A phenylalanine on a helix, surrounded by aliphatic side chains, is the landmark of the site we study on UPF0305 protein mru_1245 from Methanobrevibacter. The binder is a 71-residue minibinder with two helices. All structures and effects on binding here are computed, and none has been tested by experiment.

Target sequence: MNLCMTTLRMSLAEKRQHLSKLFLEVLKEHSGTISVYDLMSVTAELREDTKYVQDKYREETNAVYVKYFLGRIKNIRDDNNQYDGSIDKDDFIESVATLKSYQEGESKTSKTKFPLIYAIVSLYTTYILEEPIHPVGTPFPGSLKVTQKNGVFYCPVKEANLESPNAVCKMCIAEQLEF

Starting binder: QDPDDDDEERERIRSRLKRFKERIKRQFRIKYPELLDDDDVDDEELRLYEEAFEIYMILFEALWRLRFGEF

In silico complex, binder last:
């Protein structure tokens, strides 16, 4: 038995598939630590945090966070697709720093697992799906929304949140929407 | 809240993180056996495996610390 018979050297694409698979496995493992009770606690916290927002905007905000942050935890657990995207180490290290700043901000206000859920979902959308943290079509004030044009994603609020410790826009792949 | 209880909990978290990191290292070695057994892996291929290991370890540690509040 030699290396050529048992290992056949993996192509660069196959090596990227292995890294993406391991990355996704970590996300799936941590998603598995989030119970239905944890999700209910986050939903209650979100309703309390938005109780003074006008009813119309409150319902839209809650629906967006329930749909793509809480609902995506199930999607991550059930994701058995193959991915071969390149993960840039330096970019990833900066994303971890962004999530640390987010965690430090949320630890002052959140009593739930929302910071963990937000981190898992943000990492999944960015590095596995290669999509914006807020999905295309996510509405924002002023009839603005996340859009896609010619393979580039645009977010209405990216520049406004680049320095916020409670926002993950620094790691998001979307560019600023010009309007 | 009792300071001694907080210190004991932090030490338990650190111990769990250390054991979790060792598990991740073993899991990585199982998934990339070429790095352990192959002297003729070229330098570019070796760098790709080393970078994958670093990303994997950073990700595991970051999410573990985030889960337990030790960021």

That phenylalanine is target F92. Substitutions are always in the binder, and each mutant is compared with the baseline, the best design so far.

The first mutant has D to W at position 38 and L to S at position 63. Predicted binding is weakened. Binder D38, in a loop, has no lasting contact, whereas L63 rests against target H30. Serine may be too small to cover that ring, but the mutant cannot be reliably placed on the target.

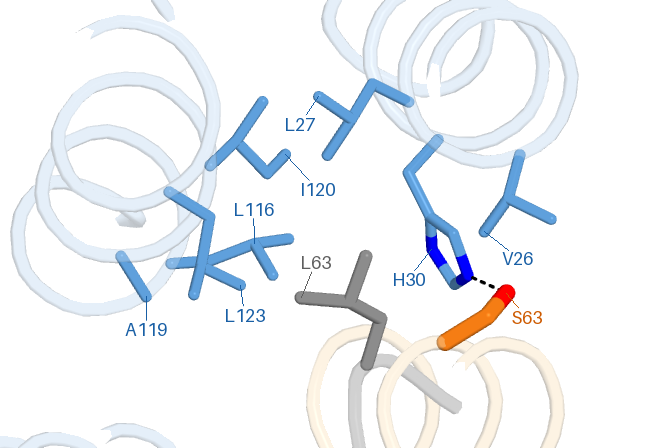
L to S at position 63 near target H30 and L116, with the old side chain gray, the new one orange and target residues blue. The close-ups each come from a single predicted structure, whose polar contacts are dashed; the text goes by what most predictions agree on, which may be fewer bonds.

With D to R at position 38 and L to Y at position 59, the interface is expected to become weaker. Binder L59 sits among target F23, V26 and F92. Tyrosine would bring bulk and a hydroxyl into this oily patch, though the pose is too uncertain to show it.

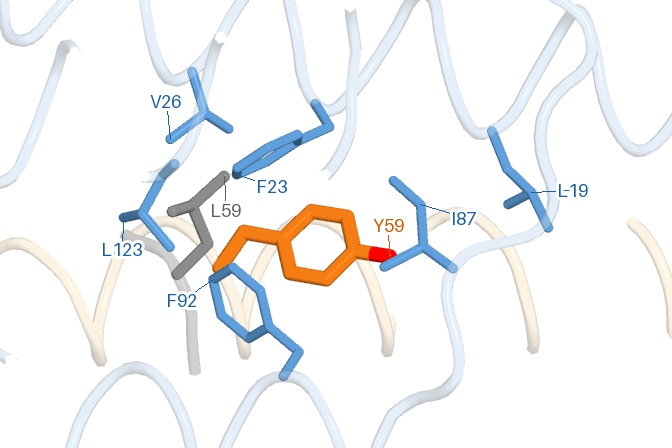
L to Y at position 59, with target F23, V26 and F92.

Consider D to N at position 40, E to I at position 54 and L to N at position 63. Predicted affinity is lowered. In the baseline these residues supply, respectively, a backbone hydrogen bond to target R9, a salt bridge to K89 and packing on H30. Isoleucine cannot keep the salt bridge, but without a dependable pose the cause stays open.

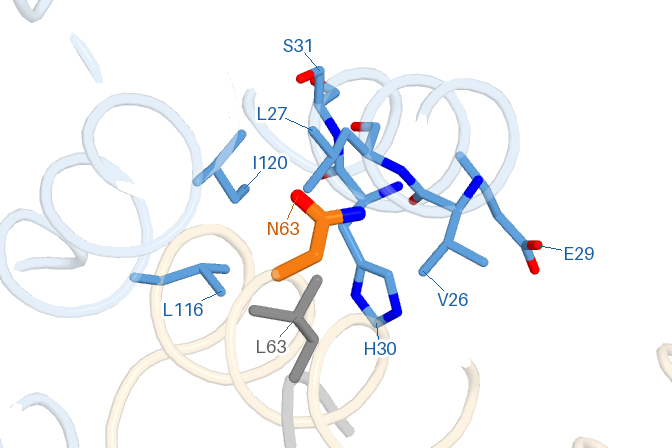
L to N at position 63 near target H30, with the mutant laid onto the earlier pose.

By the model's reckoning, L to F at position 48, I to F at position 55 and R to K at position 67 make a weaker binder. Binder L48 touches target L12, R67 lies on T33 and L116, and I55 nestles among L19, F23, I87, K89 and F92. A ring might crowd that niche, although the mutant's placement is unresolved.

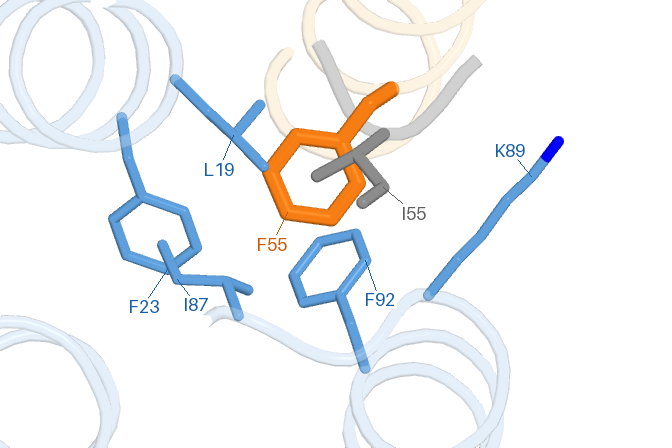
I to F at position 55, among target L19, F23, I87, K89 and F92.

With F to L at position 60 and A to F at position 62, interaction is predicted to be favored. Binder L60 keeps the contact with target V26. Where A62 only grazes target V96, F62 spreads across V96, L99, K100, A119 and L123. Filling this largely nonpolar space is the likely benefit, though the pair is not separated. This mutant becomes the baseline.

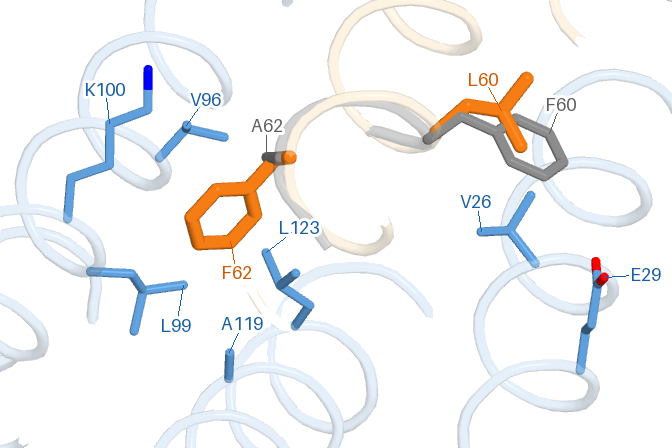
A to F at position 62 and F to L at position 60, with target V26, V96, L99 and L123.

Next come E to R at position 54, L to M at position 59 and L to A at position 60. Computed binding is weakened. No trustworthy pose emerges, but arginine would face target K89 with a like charge, and the other substitutions disturb the packing around target V26.

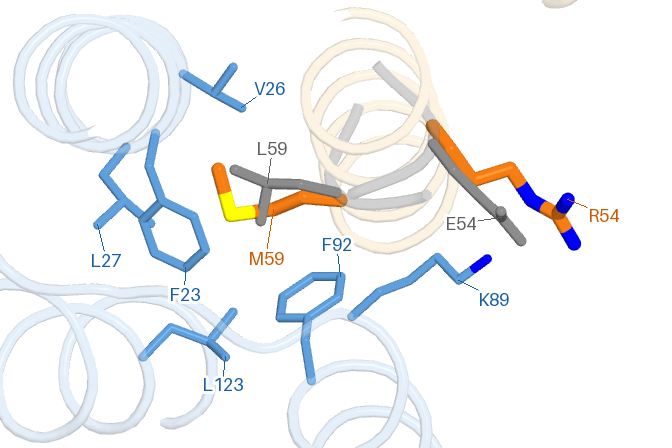
L to M at position 59 and E to R at position 54, near target V26, F92 and K89.

With K to M at position 31 alone, the modeled interface becomes stronger. In the baseline, binder K31 merely brushes target H18, while M31 settles against both H18 and L22. Methionine offers similar reach without a charge to bury, which probably suits these neighbors. We carry it forward.

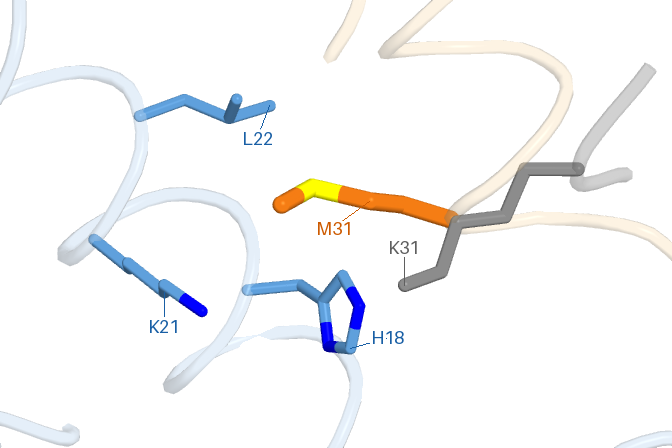
K to M at position 31, beside target H18 and L22.

Consider Q to E at position 27, D to E at position 37 and A to Q at position 52. Predicted affinity is raised. Binder Q27 has no steady partner, but E27 hydrogen-bonds to target H18 and leans on L22. Binder Q52 retains the contact with target L19 and adds a hydrogen bond to the I87 backbone, while the previously idle position 37 just reaches target R9. The new hydrogen bonds plausibly help, and all three substitutions join the baseline.

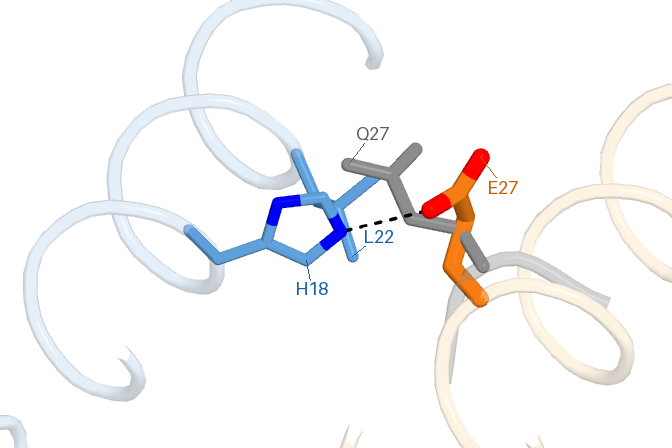
Q to E at position 27 near target H18 and L22, with the old binder laid onto the new pose.

By the model's reckoning, D to Y at position 5, R to K at position 16 and Y to V at position 56 give about as good a binder as the baseline. Position 5 stays off the target, and position 16 loses a glancing touch on target E29. Valine gives up binder Y56's packing and its hydrogen bonds to the backbone of target L19 and F23. New contacts elsewhere, including a salt bridge from binder R67 to target E29, may compensate. The baseline stands.

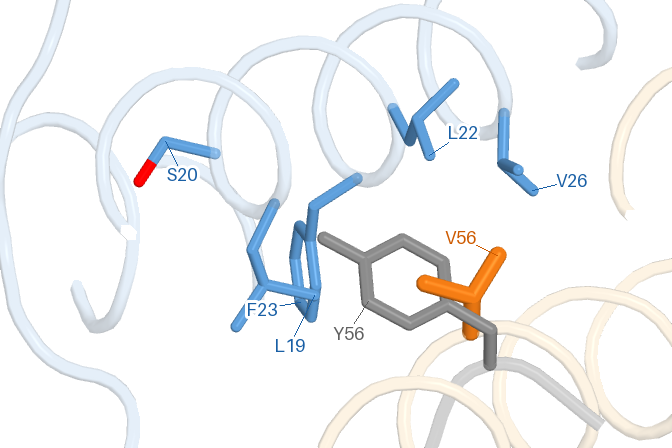
Y to V at position 56, facing target L19, L22, F23 and V26.

With M to F at position 31, I to W at position 55 and F to T at position 62, interaction is predicted to be strongly disfavored. Binder M31, I55 and F62 cover the regions around target H18, F92 and V96, respectively. Two grow bulkier and one shrinks, and with no reliable pose we cannot divide the blame.

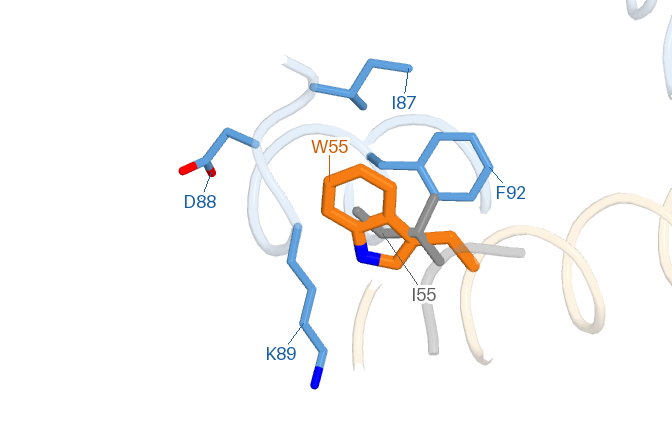
I to W at position 55, beside target I87, K89 and F92.

Now take Y to F at position 49, R to L at position 67 and F to L at position 71. Computed binding is improved. Binder F49 meets target L19, where Y49 has no stable contact in the baseline. Binder L67 keeps target T33 and L116 and adds K113, while position 71 is unengaged before and after. Binder I13 and L17 also gain target T33 and H30, respectively. Better nonpolar packing is a reasonable inference, and this mutant becomes the baseline.

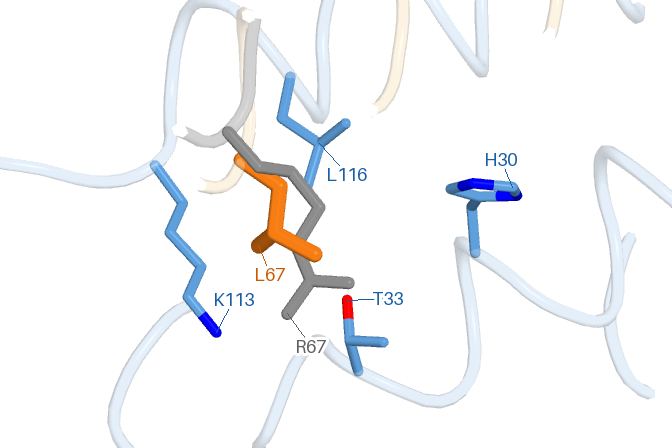
R to L at position 67, near target T33, K113 and L116.

With E to K at position 34 and L to V at position 63, the interface is expected to become weaker. Binder E34 makes a salt bridge to target K15 and a backbone hydrogen bond to R9; lysine loses both and touches L8 instead. Binder V63 keeps target H30 and adds L116, so the charge reversal is the likelier culprit.

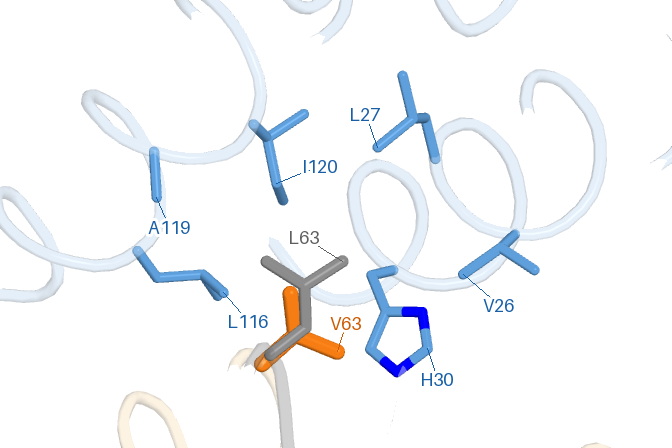
L to V at position 63, near target H30 and L116.

Consider E to M at position 45, L to E at position 63 and L to R at position 67. Predicted affinity is sharply lowered. Position 45 trades target L12 and a salt bridge to target R16 for packing on K15. Binder E63 still meets target H30 but carries a charge into mostly nonpolar surroundings. Binder R67 hydrogen-bonds to target T33 yet leaves K113 and L116. Each could contribute.

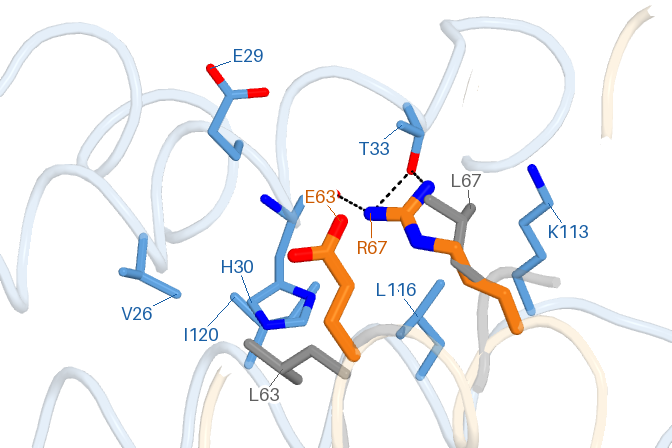
L to E at position 63 and L to R at position 67, near target H30, T33 and L116.

By the model's reckoning, F to N at position 20, L to F at position 59 and L to M at position 67 make a much weaker binder. Binder N20 hydrogen-bonds to target E29 but loses the ring's contact with E25, and M67 retains only target L116. Binder F59 extends to target L27 and L123, a reminder that touching more need not mean fitting better.

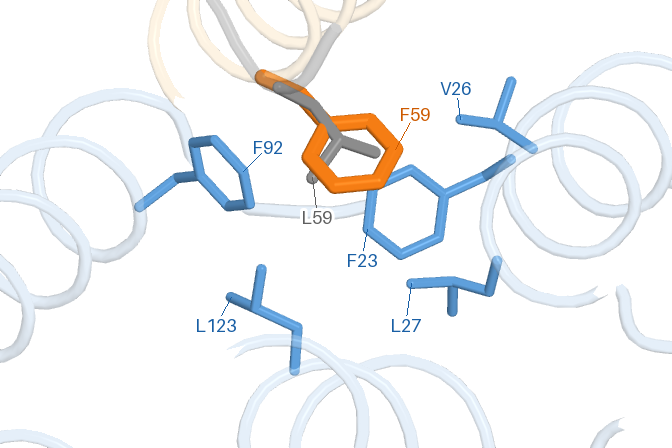
L to F at position 59, among target F23, V26, L27, F92 and L123.

With F to M at position 20, M to D at position 31 and I to V at position 55, interaction is predicted to be heavily disfavored. Binder M20 loses target E25, while V55 keeps isoleucine's partners. The clearest loss is at position 31, where short, charged aspartate abandons target M10, K15, H18 and L19. Binder E34 also loses its salt bridge to target K15.

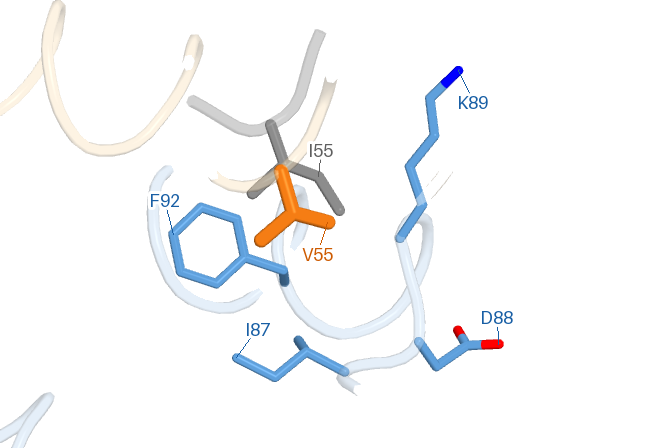
I to V at position 55, beside target I87, K89 and F92.

Take L to E at position 17 by itself. Computed binding is weakened. Binder L17 lies across target H30 and T33, whereas glutamate only hydrogen-bonds to H30, and binder I13 slips off T33 too. The new bond apparently does not repay the lost packing.

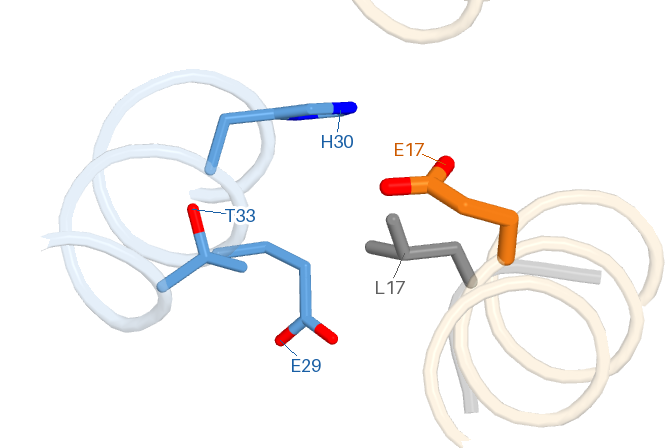
L to E at position 17, near target H30 and T33.

With F to T at position 28, M to L at position 31 and E to R at position 51, the modeled interface becomes far weaker. Binder L31 keeps methionine's partners, but T28 scarcely reaches target L19 and L22, which F28 covers. Binder R51 all but leaves target K89, a like charge. Lost ring packing and repulsion are both plausible causes.

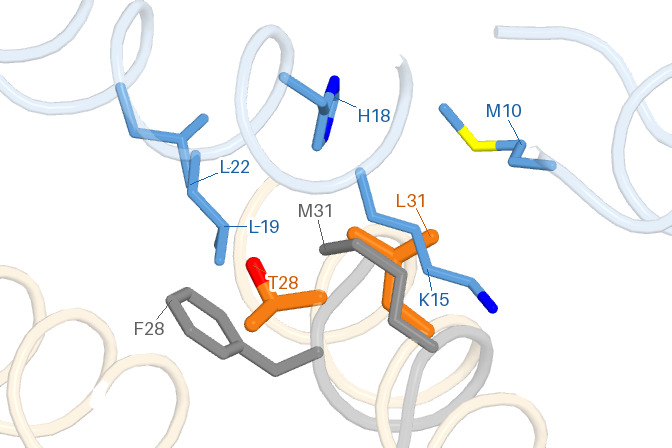
M to L at position 31 and F to T at position 28, facing target K15, H18, L19 and L22.

Consider E to R at position 51 with L to S at position 59. Predicted affinity is greatly lowered. Binder R51 still lies against target K89, replacing an opposite charge with a like one. Binder S59 keeps target F92 but loses F23 and V26, probably leaving a hollow in the hydrophobic center.

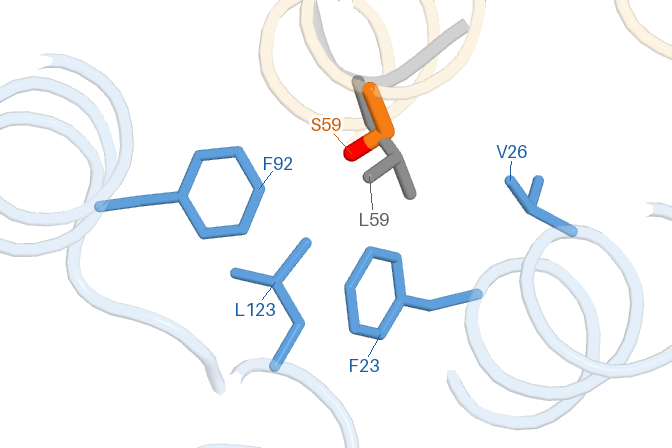
L to S at position 59, with target F23, V26 and F92.

The best design overall is therefore the baseline completed by the substitutions at positions 49, 67 and 71. It also carries E27, M31, E37, Q52, L60 and F62. Its modeled interface is confident, and it is predicted to bind far better than the start.

Final binder: QDPDDDDEERERIRSRLKRFKERIKREFRIMYPELLEDDDVDDEELRLFEEQFEIYMILLEFLWRLLFGEL

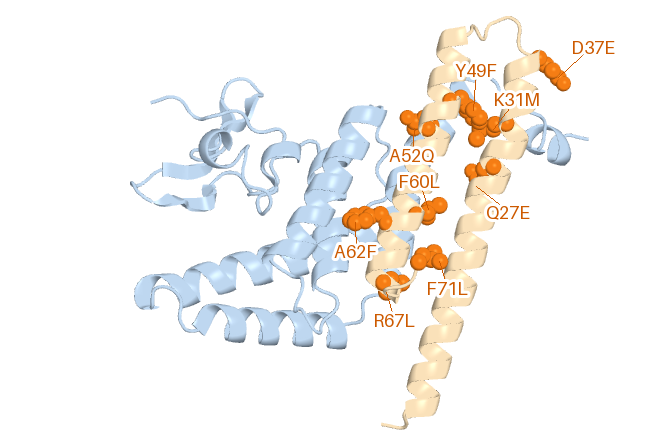
The final complex, with the target pale blue, the binder pale orange and side chains that differ from the start as orange spheres.

The predictions favor a well-fitted hydrophobic center: binder I55 and L59 against target F92, F62 over target V96 and L99, and L63 and L67 toward target H30 and L116. Every mutant altering position 55, 59 or 63 fares worse, whether the side chain grows or shrinks, although each carries other substitutions too. On the first helix, single substitutions support methionine over lysine at position 31 and leucine over glutamate at position 17. The rings of binder F20 and F28 also appear worth keeping, to cover target V26 and L22.

Around the rim, the models favor acidic binder residues facing the target's basic ones, with E34 at K15, E45 at R16, and E51 and E54 at K89. They also favor hydrogen bonds from binder E27 to target H18 and from binder Q52 to the target I87 backbone. They argue against positive charges opposite these lysines, bulkier rings at positions 55 and 59, and small or polar replacements for the side chains that cover the nonpolar surface.